A leucine on one helix of the target lies at the heart of this site, surrounded by nonpolar side chains from the binder. The target is a histidine kinase/HSP90-like ATPase domain-containing protein from Coriobacteriia, and the binder is a helical miniprotein of 92 residues.

Target sequence: MDQKVVTLTVPADGSFARAVRMTAANLAVLAGMNVDELEDVRMAAEEGFVYACSTQSEDVAIVFTLTDSSMEMDFALGEDDPSDSGDCTESQPLELVELLLSAICDDFSLNDNGYTLHLLKVTGGAYAK

Starting binder: SPAGLSRRERIRLLKSQIRDPKRPLLASLLKEAAPLLKAMKRAEANIDDVKADMDPGSEEAKRRLAENADIYDRNAKKAAKVRAQIEEQRAQ

Co-folded model of the target and the binder:
Amino acid sequence: MDQKVVTLTVPADGSFARAVRMTAANLAVLAGMNVDELEDVRMAAEEGFVYACSTQSEDVAIVFTLTDSSMEMDFALGEDDPSDSGDCTESQPLELVELLLSAICDDFSLNDNGYTLHLLKVTGGAYAK
Amino acid sequence: SPAGLSRRERIRLLKSQIRDPKRPLLASLLKEAAPLLKAMKRAEANIDDVKADMDPGSEEAKRRLAENADIYDRNAKKAAKVRAQIEEQRAQ
Repeated sequence: MDQKVVTLTVPADGSFARAVRMTAANLAVLAGMNVDELEDVRMAAEEGFVYACSTQSEDVAIVFTLTDSSMEMDFALGEDDPSDSGDCTESQPLELVELLLSAICDDFSLNDNGYTLHLLKVTGGAYAK
Repeated sequence: SPAGLSRRERIRLLKSQIRDPKRPLLASLLKEAAPLLKAMKRAEANIDDVKADMDPGSEEAKRRLAENADIYDRNAKKAAKVRAQIEEQRAQ
């Protein structure tokens, strides 16, 4: 299996969300994804970043893994749990992020005992070219 | 009180609710919410991009900001109604 890996580390600050989604979009273009797949990847990258930011205040390390049939994004998470440490009325924003990810990704999960958010987008496309 | 649910457990619960055959209205409401959230997030990103890339005084920038603000607002109003229905269903 032929893989391409790109790593991006940015501060856990919402002002860097645009850099994250633009990087994901550029990688999706390089992988040959169609417009709908690219838009889904762009949104998934931003939402994954927002989620990771809610768990920490340091840096967010993001690993993009491309194959001929998929793009994976792995976000390092911190120790904070917004639903436990945040306002109970604010737990809905995090659920909305999870709900959006479930709709635009082919899968999302927590790996490494909850310290990595894993997003998967499968493509039907010409991304290998 | 479901204090102590991990992030992993909450994600599993959400995934199961989206497909729960015993609670079809809740599942339908969760599925209805997703495209509304997607439209809102796209509109937010478009607004952010206009502010970063364009002259705020240009007619095209003003038009795009107004269009995306309207898209966001319409979908946010619908999402608020669906969210209230979701909460009502979960209380059952």

That leucine, target Leu99, meets binder Leu14 and Ile18 on helix 1 and Leu30 and Leu37 on helix 2. Farther along helix 2, acidic residues face target Arg18, Arg21 and Arg42. All structures, and all verdicts on whether a substitution helps, harms or maintains binding, are computed rather than measured. Each variant is compared with the parent sequence, the best design up to that point.

## Variant 1

Arg7Glu/Arg10Glu/Ala45Gln leaves predicted binding unchanged. On helix 1, the binder gives up Arg7's hydrogen bonds to the target backbone and Arg10's salt bridge to target Asp81. However, binder Arg8 takes over the bonds to target Gly78 and Gly114, while Gln45 on helix 2 hydrogen-bonds to target Arg42 and Glu46. Gains may offset losses, and the parent sequence stays.

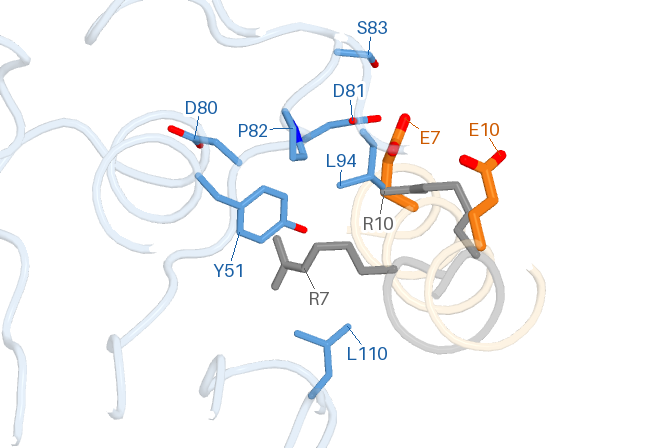
Arg7Glu/Arg10Glu near target Asp80, Asp81 and Leu94, with old side chains gray, new ones orange and target residues blue. Here and below, any dashes link polar atoms that lie close in one sampled model; some don't hold up in repeat predictions, and the text doesn't count them.

## Variant 2

Leu14Ser/Ala34Thr/Leu37Met ranks worse. Binder Met37 keeps the leucine's contacts and Thr34 rests against target Ala103, but the small, polar Ser14 no longer reaches target Leu99. Lost nonpolar packing is a plausible cause, although no substitution is tested alone.

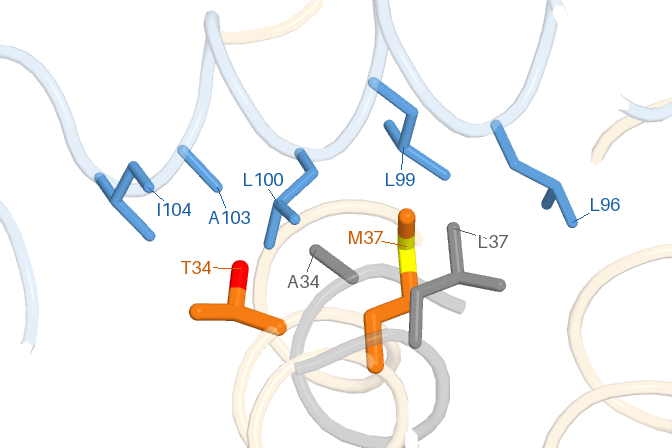
Leu37Met and Ala34Thr beside target Leu96, Leu99 and Ala103.

## Variant 3

With Ala45Leu, predicted binding is improved. The alanine on helix 2 only grazes the target, whereas leucine lies against target Arg21, Arg42, Met43 and Glu46. Even charged side chains have hydrocarbon stems, and covering these along with the methionine probably outweighs the loss of binder Arg42's salt bridge to target Glu39. Leu45 is carried forward.

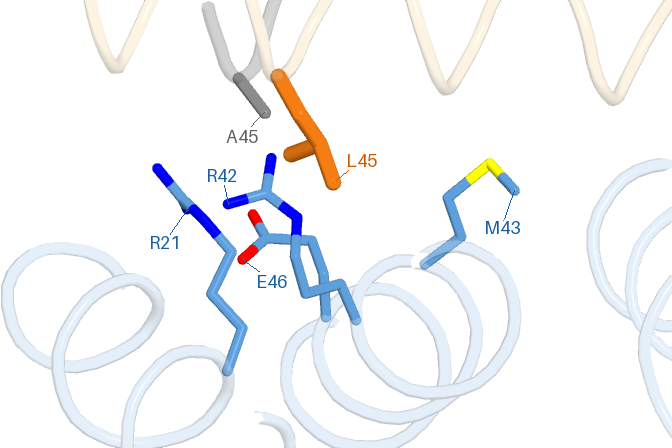
Ala45Leu among target Arg21, Arg42, Met43 and Glu46.

## Variant 4

Arg8Lys/Asp48Glu ranks level with the parent sequence and is not kept. Both substitutions preserve charge. Binder Lys8 loosens the contact with target Leu110, while Glu48 retains the salt bridge to target Arg21 but approaches the like charge of target Glu46.

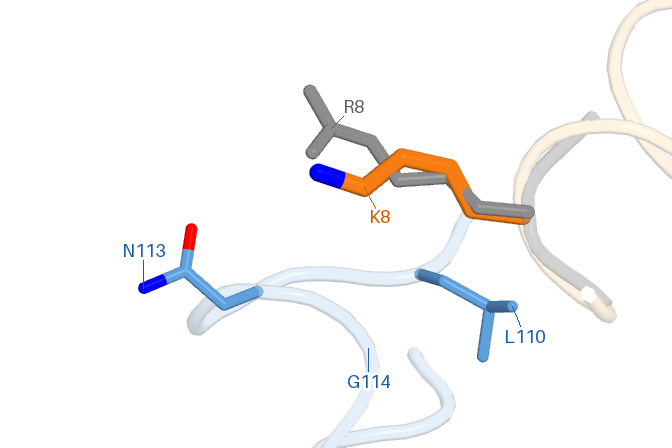
Arg8Lys near target Leu110, Asn113 and Gly114.

## Variant 5

Leu37Pro is predicted to destabilize the complex severely. Binder Leu37 sits against target Leu96 and Leu99, and with proline there the binder cannot be placed reliably. Proline lacks the amide hydrogen needed for helical hydrogen bonding, so it probably distorts helix 2 as well as removing the leucine's packing.

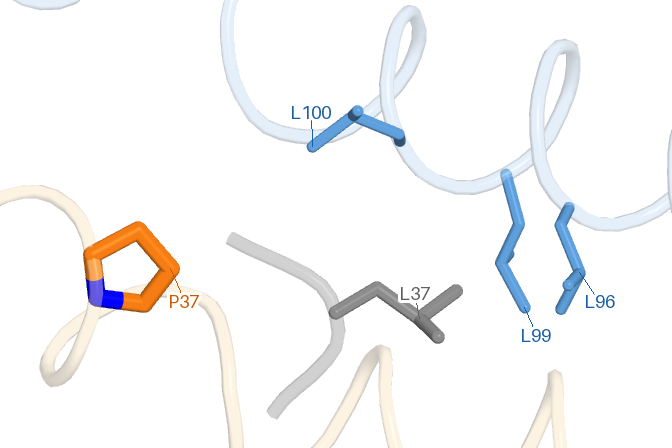
Leu37Pro superimposed on the parent's pose, beside target Leu96, Leu99 and Leu100.

## Variant 6

The modelled interaction gets weaker with Lys15Gly/Asp49Asn. On helix 1, glycine forfeits the lysine's salt bridge to target Asp107 and its contacts with target Phe108. On helix 2, neutral asparagine cannot replace the aspartate's salt bridges to target Arg18, Arg21 and Arg42. Either loss could be responsible.

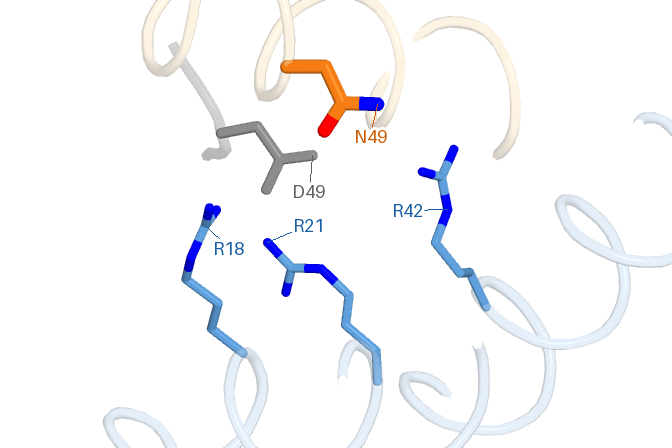
Asp49Asn facing target Arg18, Arg21 and Arg42.

## Variant 7

Lys15Gln/Lys41Tyr is inferior by the score. Binder Gln15 still hydrogen-bonds to the backbone of target Phe108, and Tyr41 on helix 2 hydrogen-bonds to target Glu47. The lysines' salt bridges to target Asp107 and Glu47 disappear, however, suggesting that neutral partners suit these acids less well. Binder Arg7 also loses some contacts.

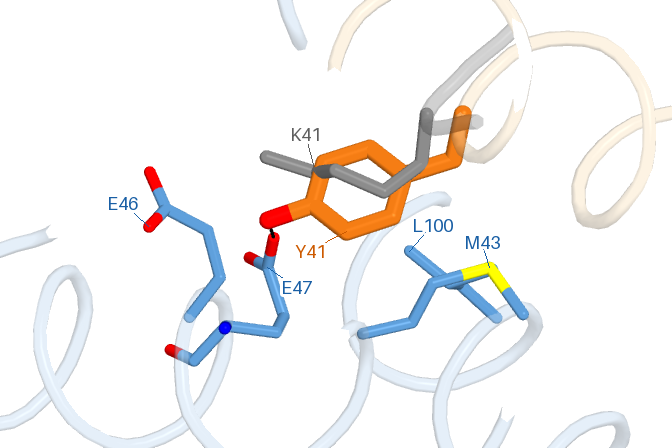
Lys41Tyr beside target Met43, Glu46, Glu47 and Leu100.

## Variant 8

Arg8Leu/Ile18Met ranks better. Binder Leu8 keeps the arginine's contact with target Leu110, now pairing one nonpolar side chain with another. Ile18 merely brushes target Ser102 in the current parent's model, whereas flexible Met18 settles against both Leu99 and Ser102. Either helix 1 substitution may supply the gain, and both enter the parent sequence.

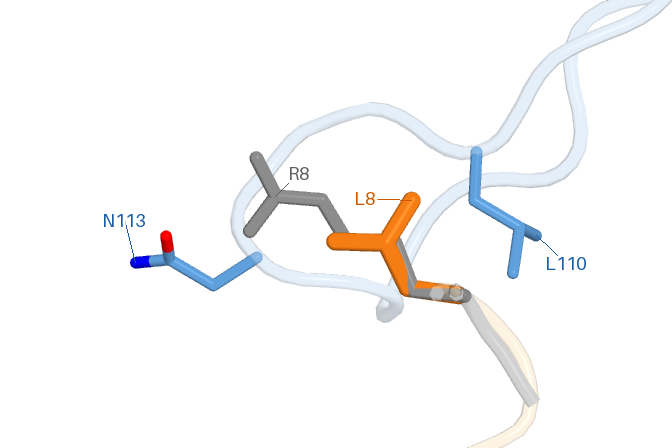
Arg8Leu next to target Leu110 and Asn113.

## Variant 9

For Leu14Gln/Asp48Glu/Arg90Met, predicted binding is reduced. Binder Gln14 preserves the packing and adds a hydrogen bond to the backbone of target Leu99, but brings a polar amide into nonpolar surroundings. Glu48 again nears target Glu46, and Met90 on helix 3 loses the salt bridge to target Glu95. Since Asp48Glu is tolerated in variant 4, the other substitutions are likelier causes.

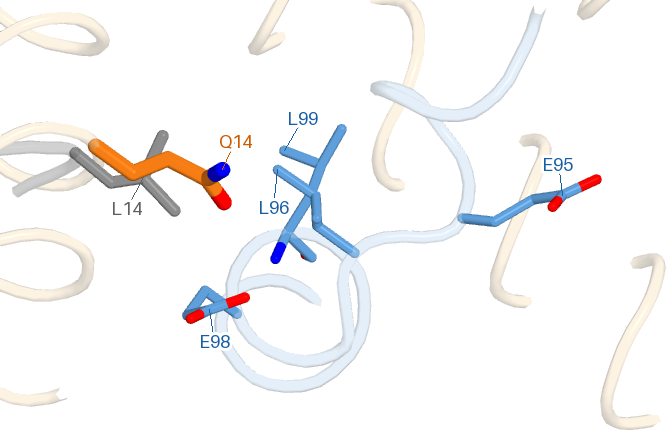
Leu14Gln against target Glu98 and Leu99.

## Variant 10

Arg83Lys makes no appreciable difference to predicted binding. This helix 3 side chain keeps its charge and moves from target Leu96 to Leu94, apparently an even exchange. The parent sequence is retained.

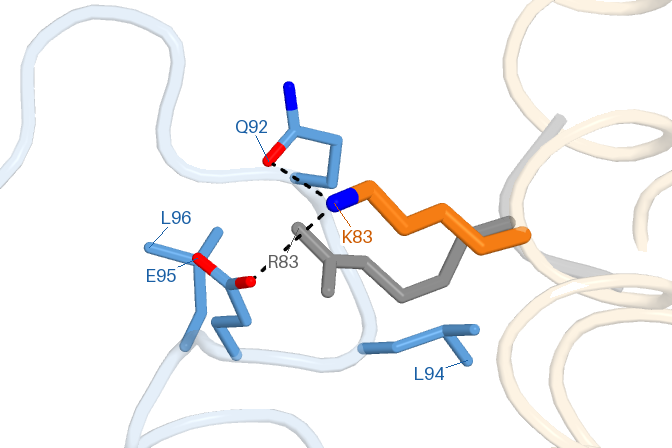
Arg83Lys near target Leu94, Glu95 and Leu96.

## Variant 11

With Arg42Tyr on binder helix 2, the ranking holds steady. Tyrosine leans on target Glu39, which the arginine scarcely reaches, but the added contact brings no evident benefit and the substitution is dropped.

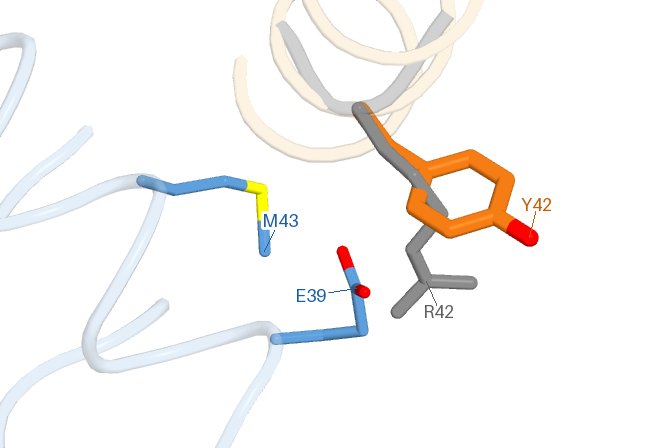
Binder Arg42Tyr beside target Glu39 and Met43.

## Variant 12

Arg7Ser/Leu45Met/Ala52Glu weakens the modelled interaction. Binder Ser7 hydrogen-bonds to target Tyr51 and Asp81 but loses the arginine's backbone bonds and its packing on target Leu77 and Leu110. Met45 trades target Arg21 for Arg42, and Glu52 touches target Arg18, as alanine does, without forming a salt bridge. Salt bridges elsewhere rearrange, so the cause is unresolved.

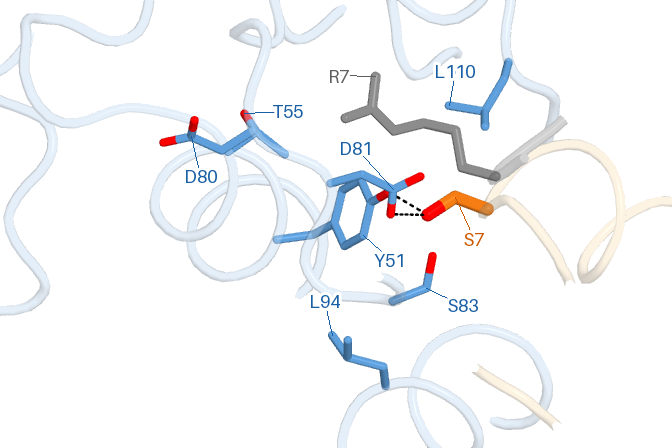
Arg7Ser near target Tyr51, Asp80, Asp81 and Leu110.

## Variant 13

Arg10Ala/Met18Trp ranks worse than the parent sequence. Binder Ala10 cannot maintain the arginine's polar links to target Asp81 and Ser83. Trp18 touches the same residues as methionine, but the binder shifts and its Arg7 loses bonds to the target backbone. The missing arginine or the bulky indole ring might drive this movement.

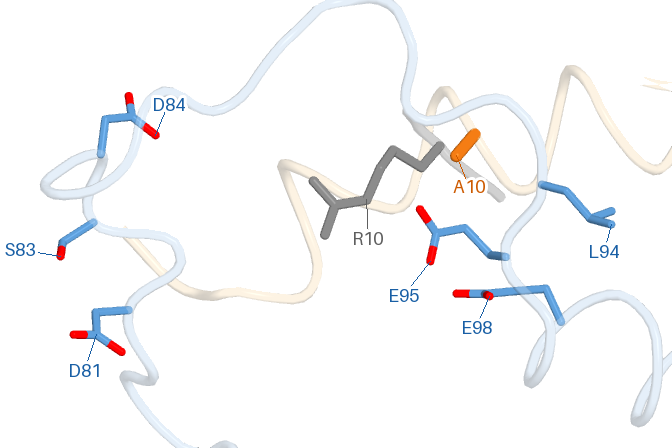
Arg10Ala near target Asp81, Ser83, Leu94 and Glu95.

## Variant 14

Predicted binding is unchanged by Ala91Asn. Neither residue makes lasting contact with the target from the end of helix 3, and alanine stays.

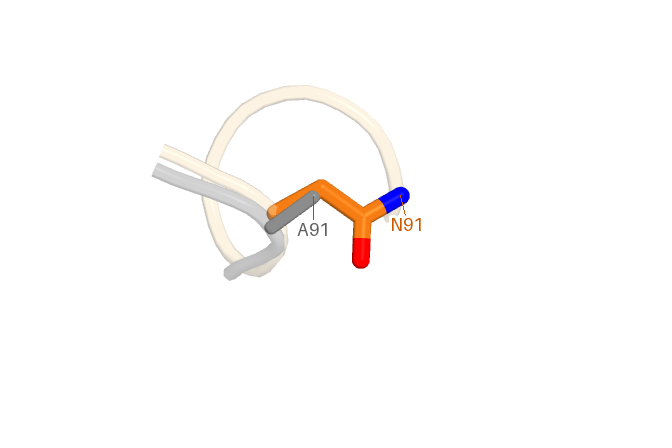
Ala91Asn, with no target residue close enough to draw.

## Variant 15

Pro2Met/Pro35Gln/Arg83Leu is predicted to stabilize the complex. Binder Met2, in the opening loop, gains contact with target Glu95, and Leu83 offers target Leu96 a nonpolar partner in place of arginine. Gln35, like proline, hardly meets target Ala103, but may steady helix 2. Binder Arg10 and Asp48 also gain salt bridges to target Glu98 and Arg18, respectively. The contributions cannot be separated, and all three substitutions are kept.

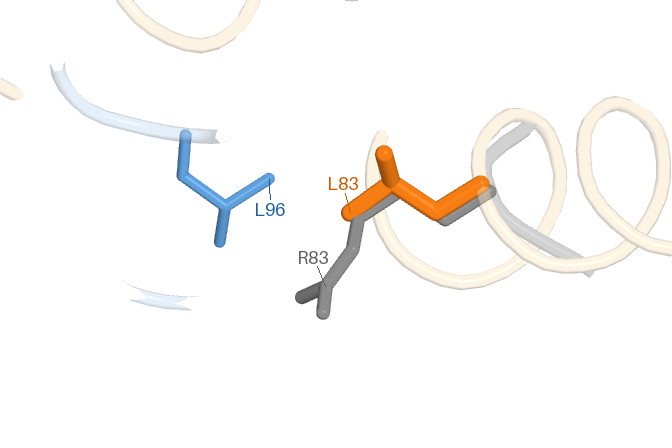
Arg83Leu beside target Leu96.

## Variant 16

Ala39Pro/Ala91Asn is about equal by the score and is not adopted. Neither position holds contact with the target before or after, though binder Lys38 slips off target Ala103 and Asp48 loses its bridge to target Arg18. The contacts do not explain why helix 2 tolerates this proline.

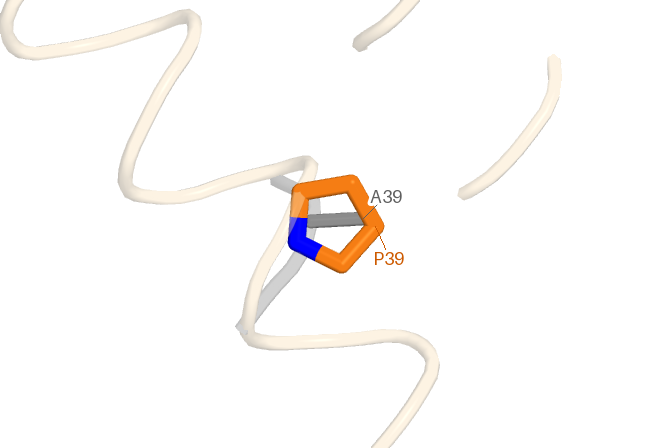
Ala39Pro, with no target residue within drawing range.

## What the target wants

The best design carries Pro2Met/Arg8Leu/Ile18Met/Pro35Gln/Ala45Leu/Arg83Leu. It ranks far better than the start, and its interface is predicted with confidence.

Final binder: SMAGLSRLERIRLLKSQMRDPKRPLLASLLKEAAQLLKAMKRAELNIDDVKADMDPGSEEAKRRLAENADIYDRNAKKAAKVLAQIEEQRAQ

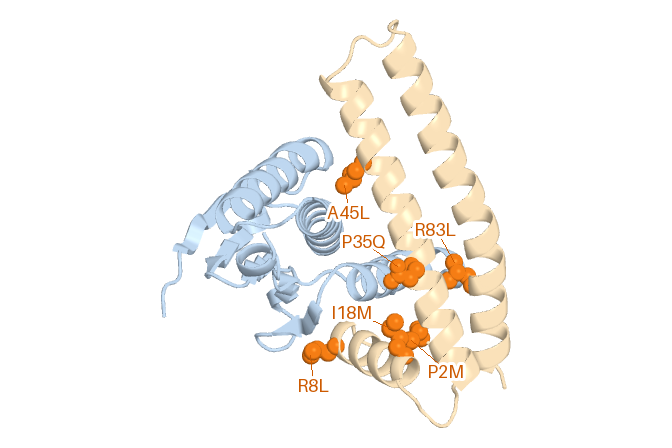
The final complex, with the target pale blue, the binder pale orange and side chains that differ from the start as orange spheres.

The predictions favor a nonpolar center, with binder Leu14, Met18, Leu30 and Leu37 around target Leu99, flanked by Leu8 and Ile11 on target Leu110 and Leu83 on target Leu96. The clearest single preference is for leucine over alanine at binder position 45, against target Met43 and its charged neighbors.

Around this center they favor complementary charge: binder Lys15, Lys38, Lys41 and Arg90 opposite target Asp107, Asp40, Glu47 and Glu95, and aspartates at 48, 49 and 53 opposite the target's arginines. These preferences rest on modelled contacts and combined substitutions. Binder Arg7 and Arg10 seem worth keeping, although their loss can apparently be offset.

Above all, the predictions argue against proline at binder position 37. More tentatively, they disfavor polar side chains at 14 and the removal of charge at 15, 41, 49 or 90.